# Minibinder mutations against the acetylase RimI

The target is ribosomal protein S18 acetylase RimI, from Alphaproteobacteria.

Target sequence: MSVRLDDFSDPDAAWVIARHAELYRAECGFDHRFEAAVRGVVARFIEARCPAREAAWIAWQGGVRLGSLFCTATDRRDTARLRLFLLEPEARGQGLGWRMLETCRRFARETSHTRLILSTHESHRAACALYAASGFSMTAARPVRSFGRDLVEQEWEIAL

Starting binder sequence: FMDEDDIEFNIRMFKKAWDTLVKYGEGSEEGKKAKAAILNEIEILDLFPDDPKYIELRKEYLG

Folding the sequences together gives this model.
């Protein structure tokens, strides 16, 4: 079955939160505080999103969710933020990540943003490689202690 | 991970839940849900204990 991208809706929230918490625990060693942070970001999107300038997507294959991606506004009118980008392990390496990124870039451009930014961490190497290959440039990197881990948090951006 | 706008949102949700608790009382169904929402917001906001808005929130509401 082909993978389709559907709009995020409220019933998807539990899946997004649980899968971020589990995958980041298993793959990055993040503790329970990450789940609380994800819960906050999802709640804000549900309660306060501006549909004209913000969107989120779930990747489906049949009745199974394979990934998520959120595009949110920032305090700068010209800048959108990509967040909560997740692919299930079995969905990786097949171009789905690039396809979801392109969907986000197109939406951000069509909703009058000239810049798309994101935060990630250095050890999330596959994501960093995808962003670099997609034309994003790193604009900052700093050591942080977050979610029980010593990380190098990175900011990345792309002109739209 | 969370930015200033996320923190401001959670501050607002805390205040909304607090107003609900005051209006309906902690013995009501509405008040019990509001108390649970307040505790959820504290869990999230405690990720940023030094944020100025959260410091002010604690001073005003939590003593």
């Amino acid at each position: 079955m082909s993978v389709r991208l559907d709009d995020f809706s409220d019933p998807d929230a539990a899946w997004v939160i649980a899968r971020h918490a589990e995958l980041y625990r298993a793959e990055c060693g993040f503790d329970h505080r990450f789940e609380a942070a994800v819960r906050g970001v999802v709640a804000r999107f549900i309660e306060a999103r501006c549909p004209a300038r913000e969107a989120a997507w779930i990747a489906w294959q049949g009745g199974v969710r394979l990934g998520s991606l959120f595009c949110t506004a920032t305090d700068r009118r010209d800048t959108a933020r990509l967040r909560l980008f997740l692919l299930e392990p079995e969905a990786r390496g097949q171009g789905l990540g690039w396809r979801m990124l392109e969907t986000c870039r197109r939406f951000a451009r069509e909703t009058s943003h000239t810049r798309l930014i994101l935060s990630t961490h250095e050890s999330h190497r596959a994501a960093c490689a995808l962003y670099a290959a997609s034309g994003f440039s790193m604009t900052a990197a700093r050591p942080v202690r977050s979610f029980g881990r010593d990380l190098v948090e990175q900011e990345w951006e792309i002109a739209l | 991970f969370m930015d200033e706008d996320d923190i401001e949102f959670n501050i607002r949700m805390f205040k909304k839940a607090w107003d609900t608790l005051v209006k309906y009382g902690e013995g009501s169904e509405e008040g019990k849900k509001a108390k649970a929402a307040i505790l959820n917001e504290i869990e999230i906001l405690d990720l940023f204990p030094d944020d100025p808005k959260y410091i002010e929130l604690r001073k005003e509401y939590l003593g």

All structures and binding outcomes here are computed predictions about the interface, untested by experiment.

## Helix 1 and binder position 40

What happens when the starting binder, the first parent, takes Asp6→Gln in helix 1 and Asn40→Trp in helix 2?

The pair is predicted to weaken binding. In the parent, Asp6 forms salt bridges with target Arg44 and Arg83, and Asn40 hydrogen-bonds to target Arg39. The variant has no reliable pose. Glutamine lacks the charge that suits arginine, and tryptophan is bulky for a polar site, so either could be responsible.

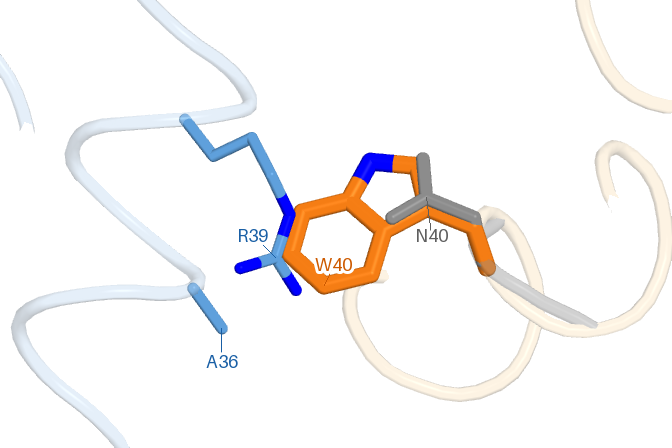
Asn40→Trp laid onto the parent's pose, with the old side chain gray, the new one orange, and target Ala36 and Arg39 blue. The close-ups each come from a single predicted structure, whose polar contacts are dashed; the discussion ignores those that don't recur across predictions.

How does Phe9→Ile, in helix 1, compare with the parent?

Predicted affinity is lower. Phe9 lies against Ala43, Arg44, Glu47 and Ala48 on a target helix, and the variant cannot be placed with confidence. Isoleucine is also hydrophobic, but probably covers this patch less well than a broad, flat ring.

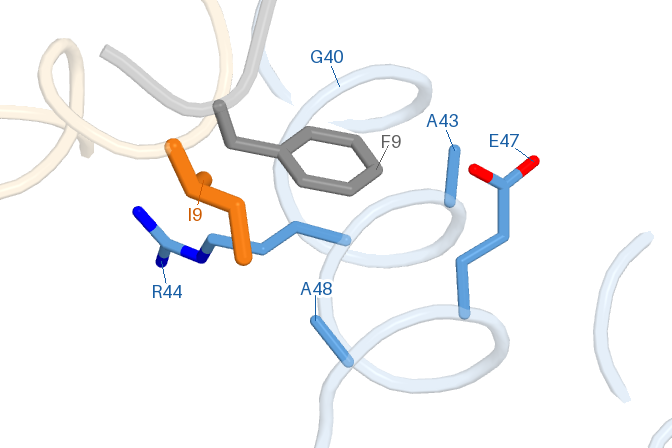
Phe9→Ile beside target Gly40, Ala43, Arg44, Glu47 and Ala48.

What does Asp6→Leu do by itself?

Its predicted effect is negative, and the binding mode becomes uncertain. Leucine resembles aspartate in shape but cannot form the salt bridges to target Arg44 and Arg83, which suggests that charge is what matters here.

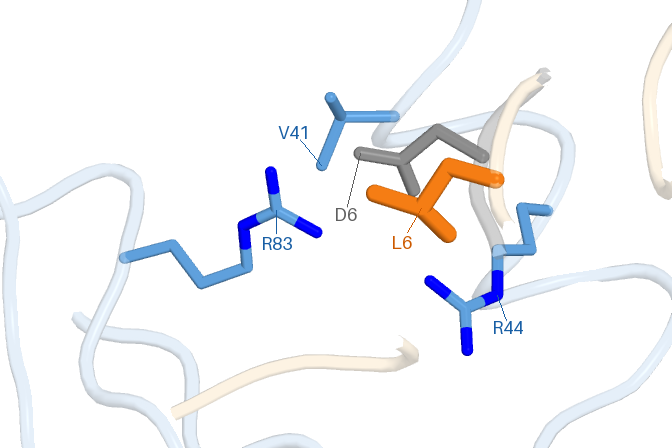
Asp6→Leu on the parent's pose, with target Val41, Arg44 and Arg83.

How does the binder fare with Asn40→Asp and the loop mutation Phe48→Val?

This trial is predicted to strengthen binding, and the variant becomes the parent. The hydrogen bond from position 40 to target Arg39 turns into a salt bridge, while position 48 has no lasting target contact before or after. The charge pair is a plausible cause, although the mutations are not tested separately.

Elsewhere, binder Asp3 trades its salt bridge with target Arg44 for one with Arg83, and binder Asp6 and Ile44 gain packing on target Val41 and Gly40, respectively. Binder Phe1 loses a backbone hydrogen bond to target Glu153, and binder Met2 eases off target Ala37.

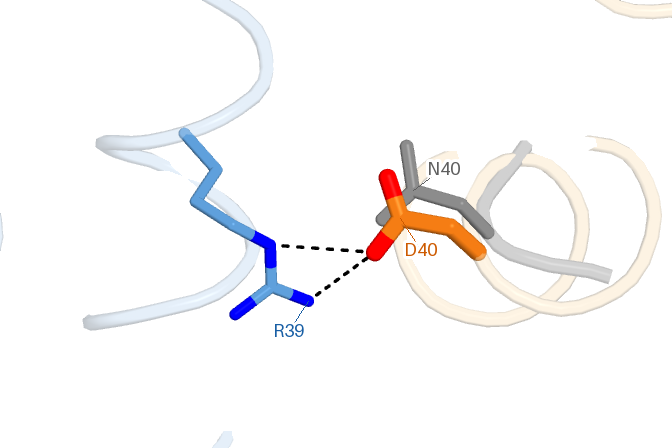
Asn40→Asp next to target Arg39.

## The N-terminal segment and the faces of both helices

What follows from Asp3→Pro in the N-terminal loop together with Asp5→Ser in helix 1?

Predicted affinity is much lower, and no dependable pose emerges. Asp3 pairs with target Arg83, whereas Asp5 only grazes target Arg44 and Ala73. The mutations remove negative charge near arginines, and proline also restricts the backbone; either effect could contribute.

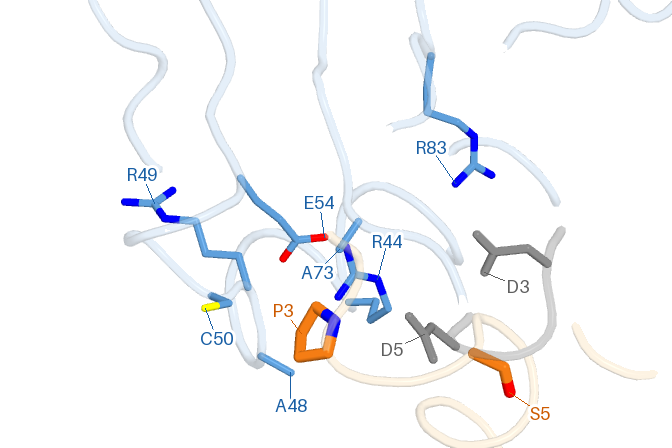
Asp3→Pro and Asp5→Ser on the parent's pose, with target residues including Arg44, Ala73 and Arg83.

In the same loop, what is the effect of Met2→Glu?

It is predicted to weaken binding greatly. Met2 brushes target Ala37, Val41 and Arg83, and the variant's placement is unresolved. Such light contacts hardly explain the size of the loss, though a carboxylate may be costly beside the nonpolar alanine and valine.

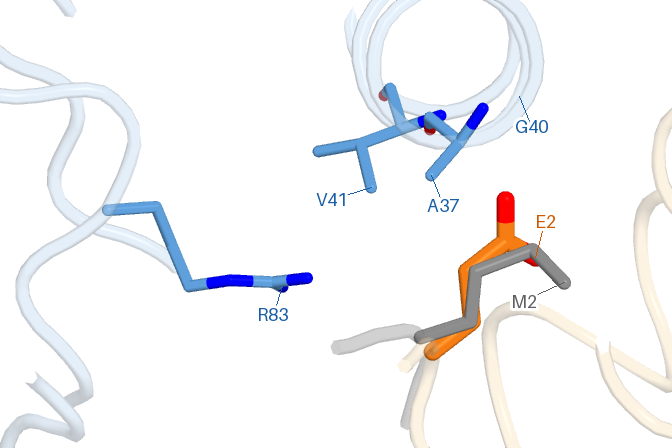
Met2→Glu on the parent's pose, near target Ala37, Gly40, Val41 and Arg83.

How does Glu43→Gln, in helix 2, turn out?

The predicted effect is strongly negative, with no trustworthy model of the complex. Glu43 rests on target Ala36 and forms a salt bridge with target Arg39. Glutamine keeps the size and drops the charge, so the salt bridge appears important even with binder Asp40 engaging the same arginine.

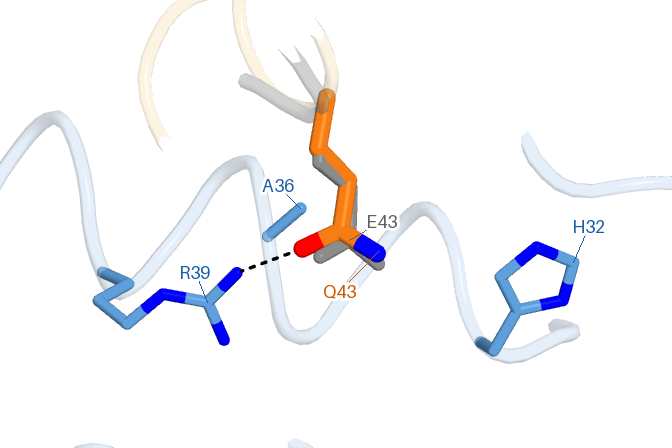
Glu43→Gln with target His32, Ala36 and Arg39.

What if Asp3→Glu is combined with Asp40→Tyr?

Predicted affinity falls sharply. The parent's Asp3 and Asp40 pair with target Arg83 and Arg39, respectively, while the variant's contacts cannot be assigned reliably. Tyrosine gives up the charge, and glutamate keeps it at a longer reach. Their shares of the loss are unknown.

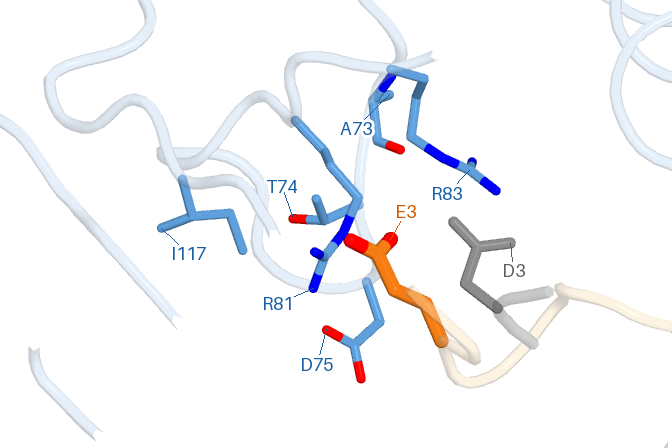
Asp3→Glu on the parent's pose, with target residues including Asp75, Arg81 and Arg83.

What comes of Asp5→Leu in helix 1 with Ile44→Gln in helix 2?

Binding is predicted to weaken. Leu5 packs against target Ala73, Thr74 and Asp75, where Asp5 made only glancing contact with the target. Gln44 hydrogen-bonds to the backbone of target Ala36, replacing isoleucine's packing on target Ala36 and Gly40.

Binder Asp3 gains a salt bridge to target Arg81, and binder Glu4 meets target Asp75. However, binder Asp40 loses its bridge to target Arg39, and binder Asp6 and Leu47 lose packing on target Val41 and Ala36, respectively. The gains near the N-terminus apparently cannot offset these losses, most of them along helix 2.

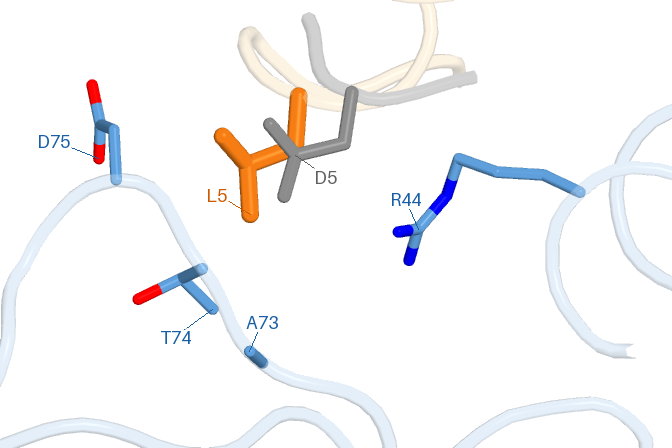
Asp5→Leu with target Arg44, Ala73, Thr74 and Asp75.

How does Asp3→Pro fare alongside the helix 1 mutation Asn10→Ser?

Predicted affinity is far lower, and the pose is in doubt. Proline cannot keep Asp3's salt bridge to target Arg83, and serine may be too short for Asn10's hydrogen bond to the backbone of target Gly40. Both trials containing Pro3 fare badly, but neither isolates it.

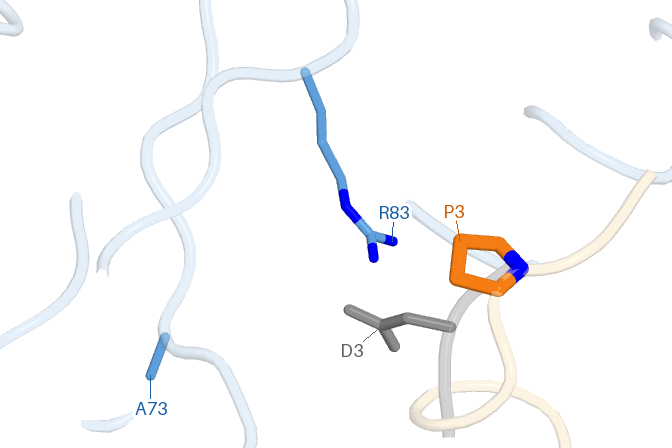
Asp3→Pro near target Ala73 and Arg83.

What do Arg12→Phe in helix 1 and Ile44→Val in helix 2 do together?

They are predicted to weaken binding substantially, leaving no clear docking arrangement. Arg12 only skims target Ala48, while Ile44 covers target Ala36 and Gly40. The shorter valine may not reach those small residues, though the change at position 12 could matter as much.

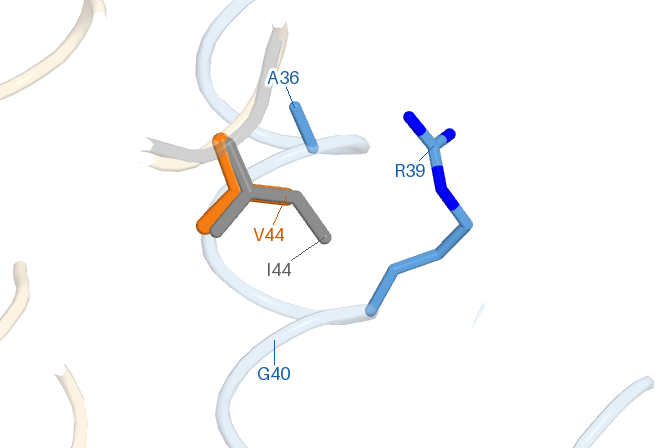
Ile44→Val on the parent's pose, with target Ala36, Arg39 and Gly40.

## The hydrophobic pocket and the target helix around Gly40

What is the result of Phe1→Arg, at the binder's N-terminus, with Asp6→Leu?

The predicted effect is large and negative. Phe1 nestles among target Phe34, Ala37, Val38, Val41, Leu84 and Phe147, and makes a backbone hydrogen bond to target Arg83. The variant finds no convincing pose. Arginine's charge is probably unwelcome in this nonpolar pocket, but Leu6, already unfavorable alone, also removes the bridges to target Arg44 and Arg83.

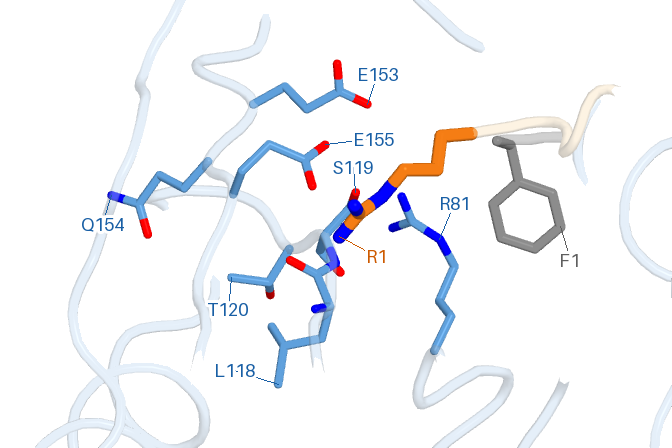
Phe1→Arg on the parent's pose, with target residues including Arg81, Ser119, Glu153 and Glu155.

How does Asn10→His compare with the parent?

Predicted affinity is much higher, and His10 is carried forward. Histidine keeps the hydrogen bond to the backbone of target Gly40 and also packs against that residue. Glycine leaves the helix backbone exposed, so a flat ring that can both donate a hydrogen bond and lie close to it likely fits well. The gain comes even though binder Asp6 loses its packing on target Val41.

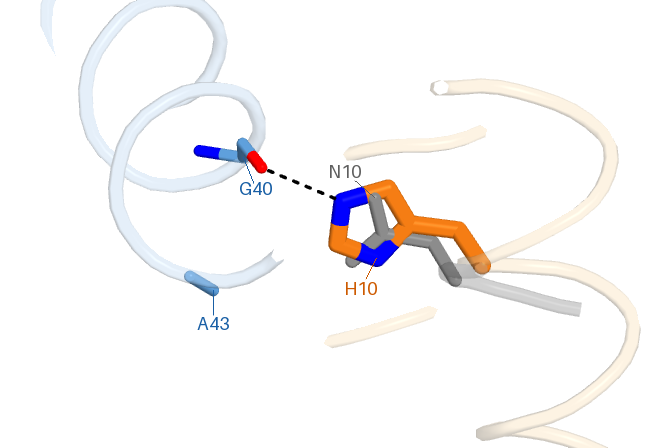
Asn10→His beside target Gly40 and Ala43.

What happens when this parent takes Phe1→Gln and Phe9→Glu?

Binding is predicted to be far weaker, and the complex is no longer modelled confidently. Phe1 fills the target's hydrophobic pocket, and Phe9 covers target Ala43, Arg44, Glu47 and Ala48. Polar replacements presumably sacrifice that packing, and Glu9 may also be repelled by target Glu47.

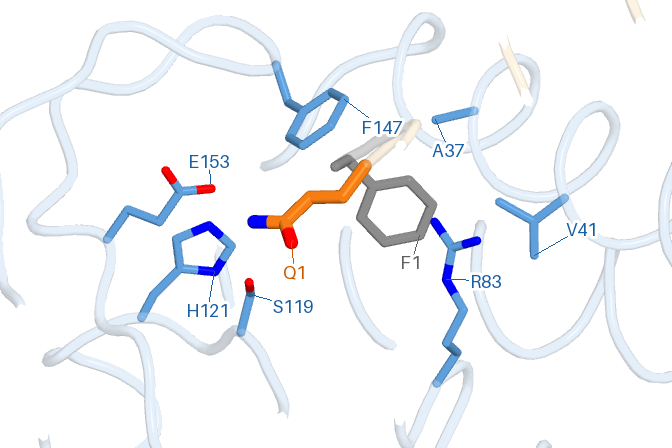
Phe1→Gln on the parent's pose, with target residues including Ala37, Val41, Arg83 and Phe147.

What about Phe9→Met with Glu43→Gln?

Predicted affinity drops steeply, with no settled pose. Methionine puts a flexible chain where the ring lay on the target helix, and glutamine removes the salt bridge to target Arg39. Since Gln43 alone was very unfavorable, this trial says little about methionine.

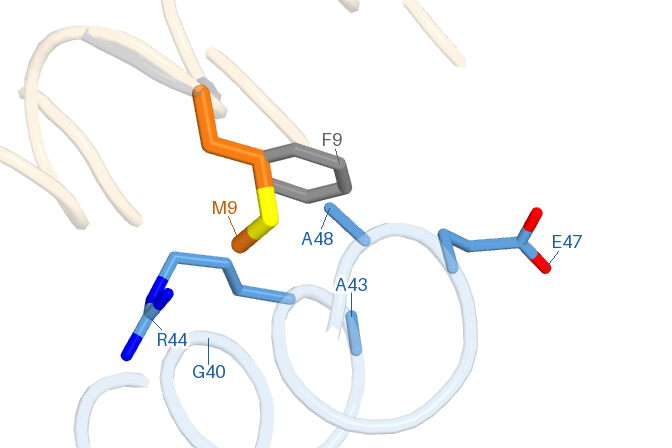
Phe9→Met on the parent's pose, with target Gly40, Ala43, Arg44, Glu47 and Ala48.

And if Phe9→Met is paired with Glu43→Val?

The predicted effect is again strongly negative, and the placement is uncertain. Valine might touch target Ala36 as Glu43 does, but it cannot pair with target Arg39. That fits a need for charge at position 43, although the missing Phe9 ring may contribute.

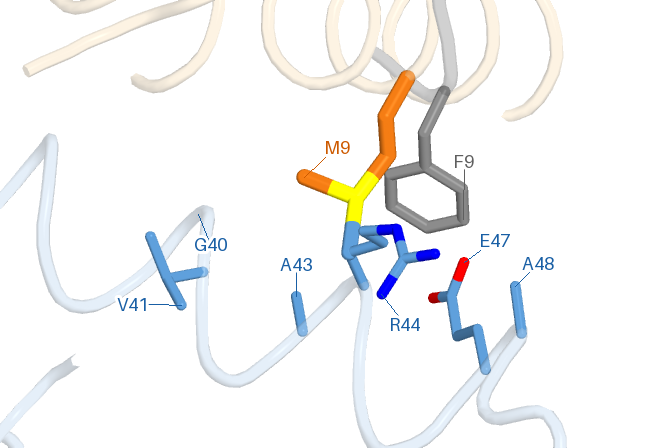
Phe9→Met among target residues including Ala43, Arg44, Glu47 and Ala48.

What do the loop mutations Met2→Leu and Asp51→Tyr bring?

They are predicted to strengthen binding, and both enter the parent. Met2 had only a faint contact with target Arg83, whereas Leu2 packs on target Gly40, and binder Asp6 regains target Val41. Position 51 makes no persistent target contact in either form. Better nonpolar packing at position 2 is a reasonable explanation, but an indirect role for Tyr51 cannot be excluded.

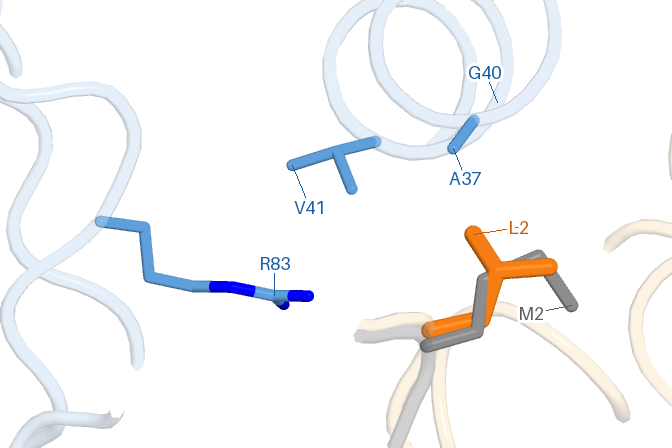
Met2→Leu with target Ala37, Gly40, Val41 and Arg83.

How does the binder respond to Phe9→Val with Ile44→Glu?

Predicted affinity is far lower, so the parent stays. No pose is reliable, but valine seems too small to span Phe9's patch from target Ala43 to Ala48, and glutamate puts a charge where Ile44 lay on target Ala36 and Gly40. Either could account for the loss.

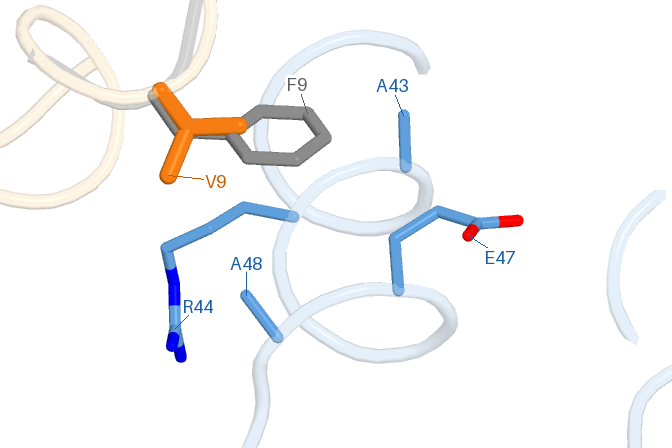
Phe9→Val on the parent's pose, with target Ala43, Arg44, Glu47 and Ala48.

## The whole interface

The best design in the series carries Met2→Leu, Asn10→His, Asn40→Asp, Phe48→Val and Asp51→Tyr. Its interface is modelled with confidence, and its predicted affinity is much higher than the starting binder's.

Final binder sequence: FLDEDDIEFHIRMFKKAWDTLVKYGEGSEEGKKAKAAILDEIEILDLVPDYPKYIELRKEYLG

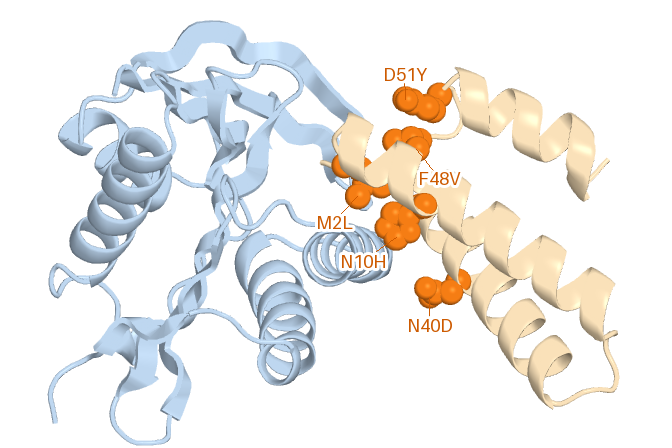
The final complex, with the target pale blue, the binder pale orange and the side chains that differ from the start as orange spheres.

The predictions favor a binder that covers the target helix around Gly40 and offers acids to the arginines flanking it. Binder Asp3 and Asp6 meet target Arg83, with Asp6 also reaching target Arg44, while binder Asp40 and Glu43 meet target Arg39. Single mutations support the need for charge most directly at positions 6 and 43.

For packing, they favor binder Phe1 in the hydrophobic pocket, the broad ring of Phe9 along the target helix, and His10 as a hydrogen-bonding ring against target Gly40. Aliphatic binder residues Leu2, Ile44 and Leu47 complete the cover over target Ala36, Ala37 and Gly40. Of these preferences, only Phe9 and His10 are isolated by single mutations.

The predictions argue against neutralizing the arginine-facing acids, shrinking Phe9 or placing an acid at position 2. On the less direct evidence of paired mutations, they also disfavor proline at position 3 and polar or charged side chains at positions 1 and 44.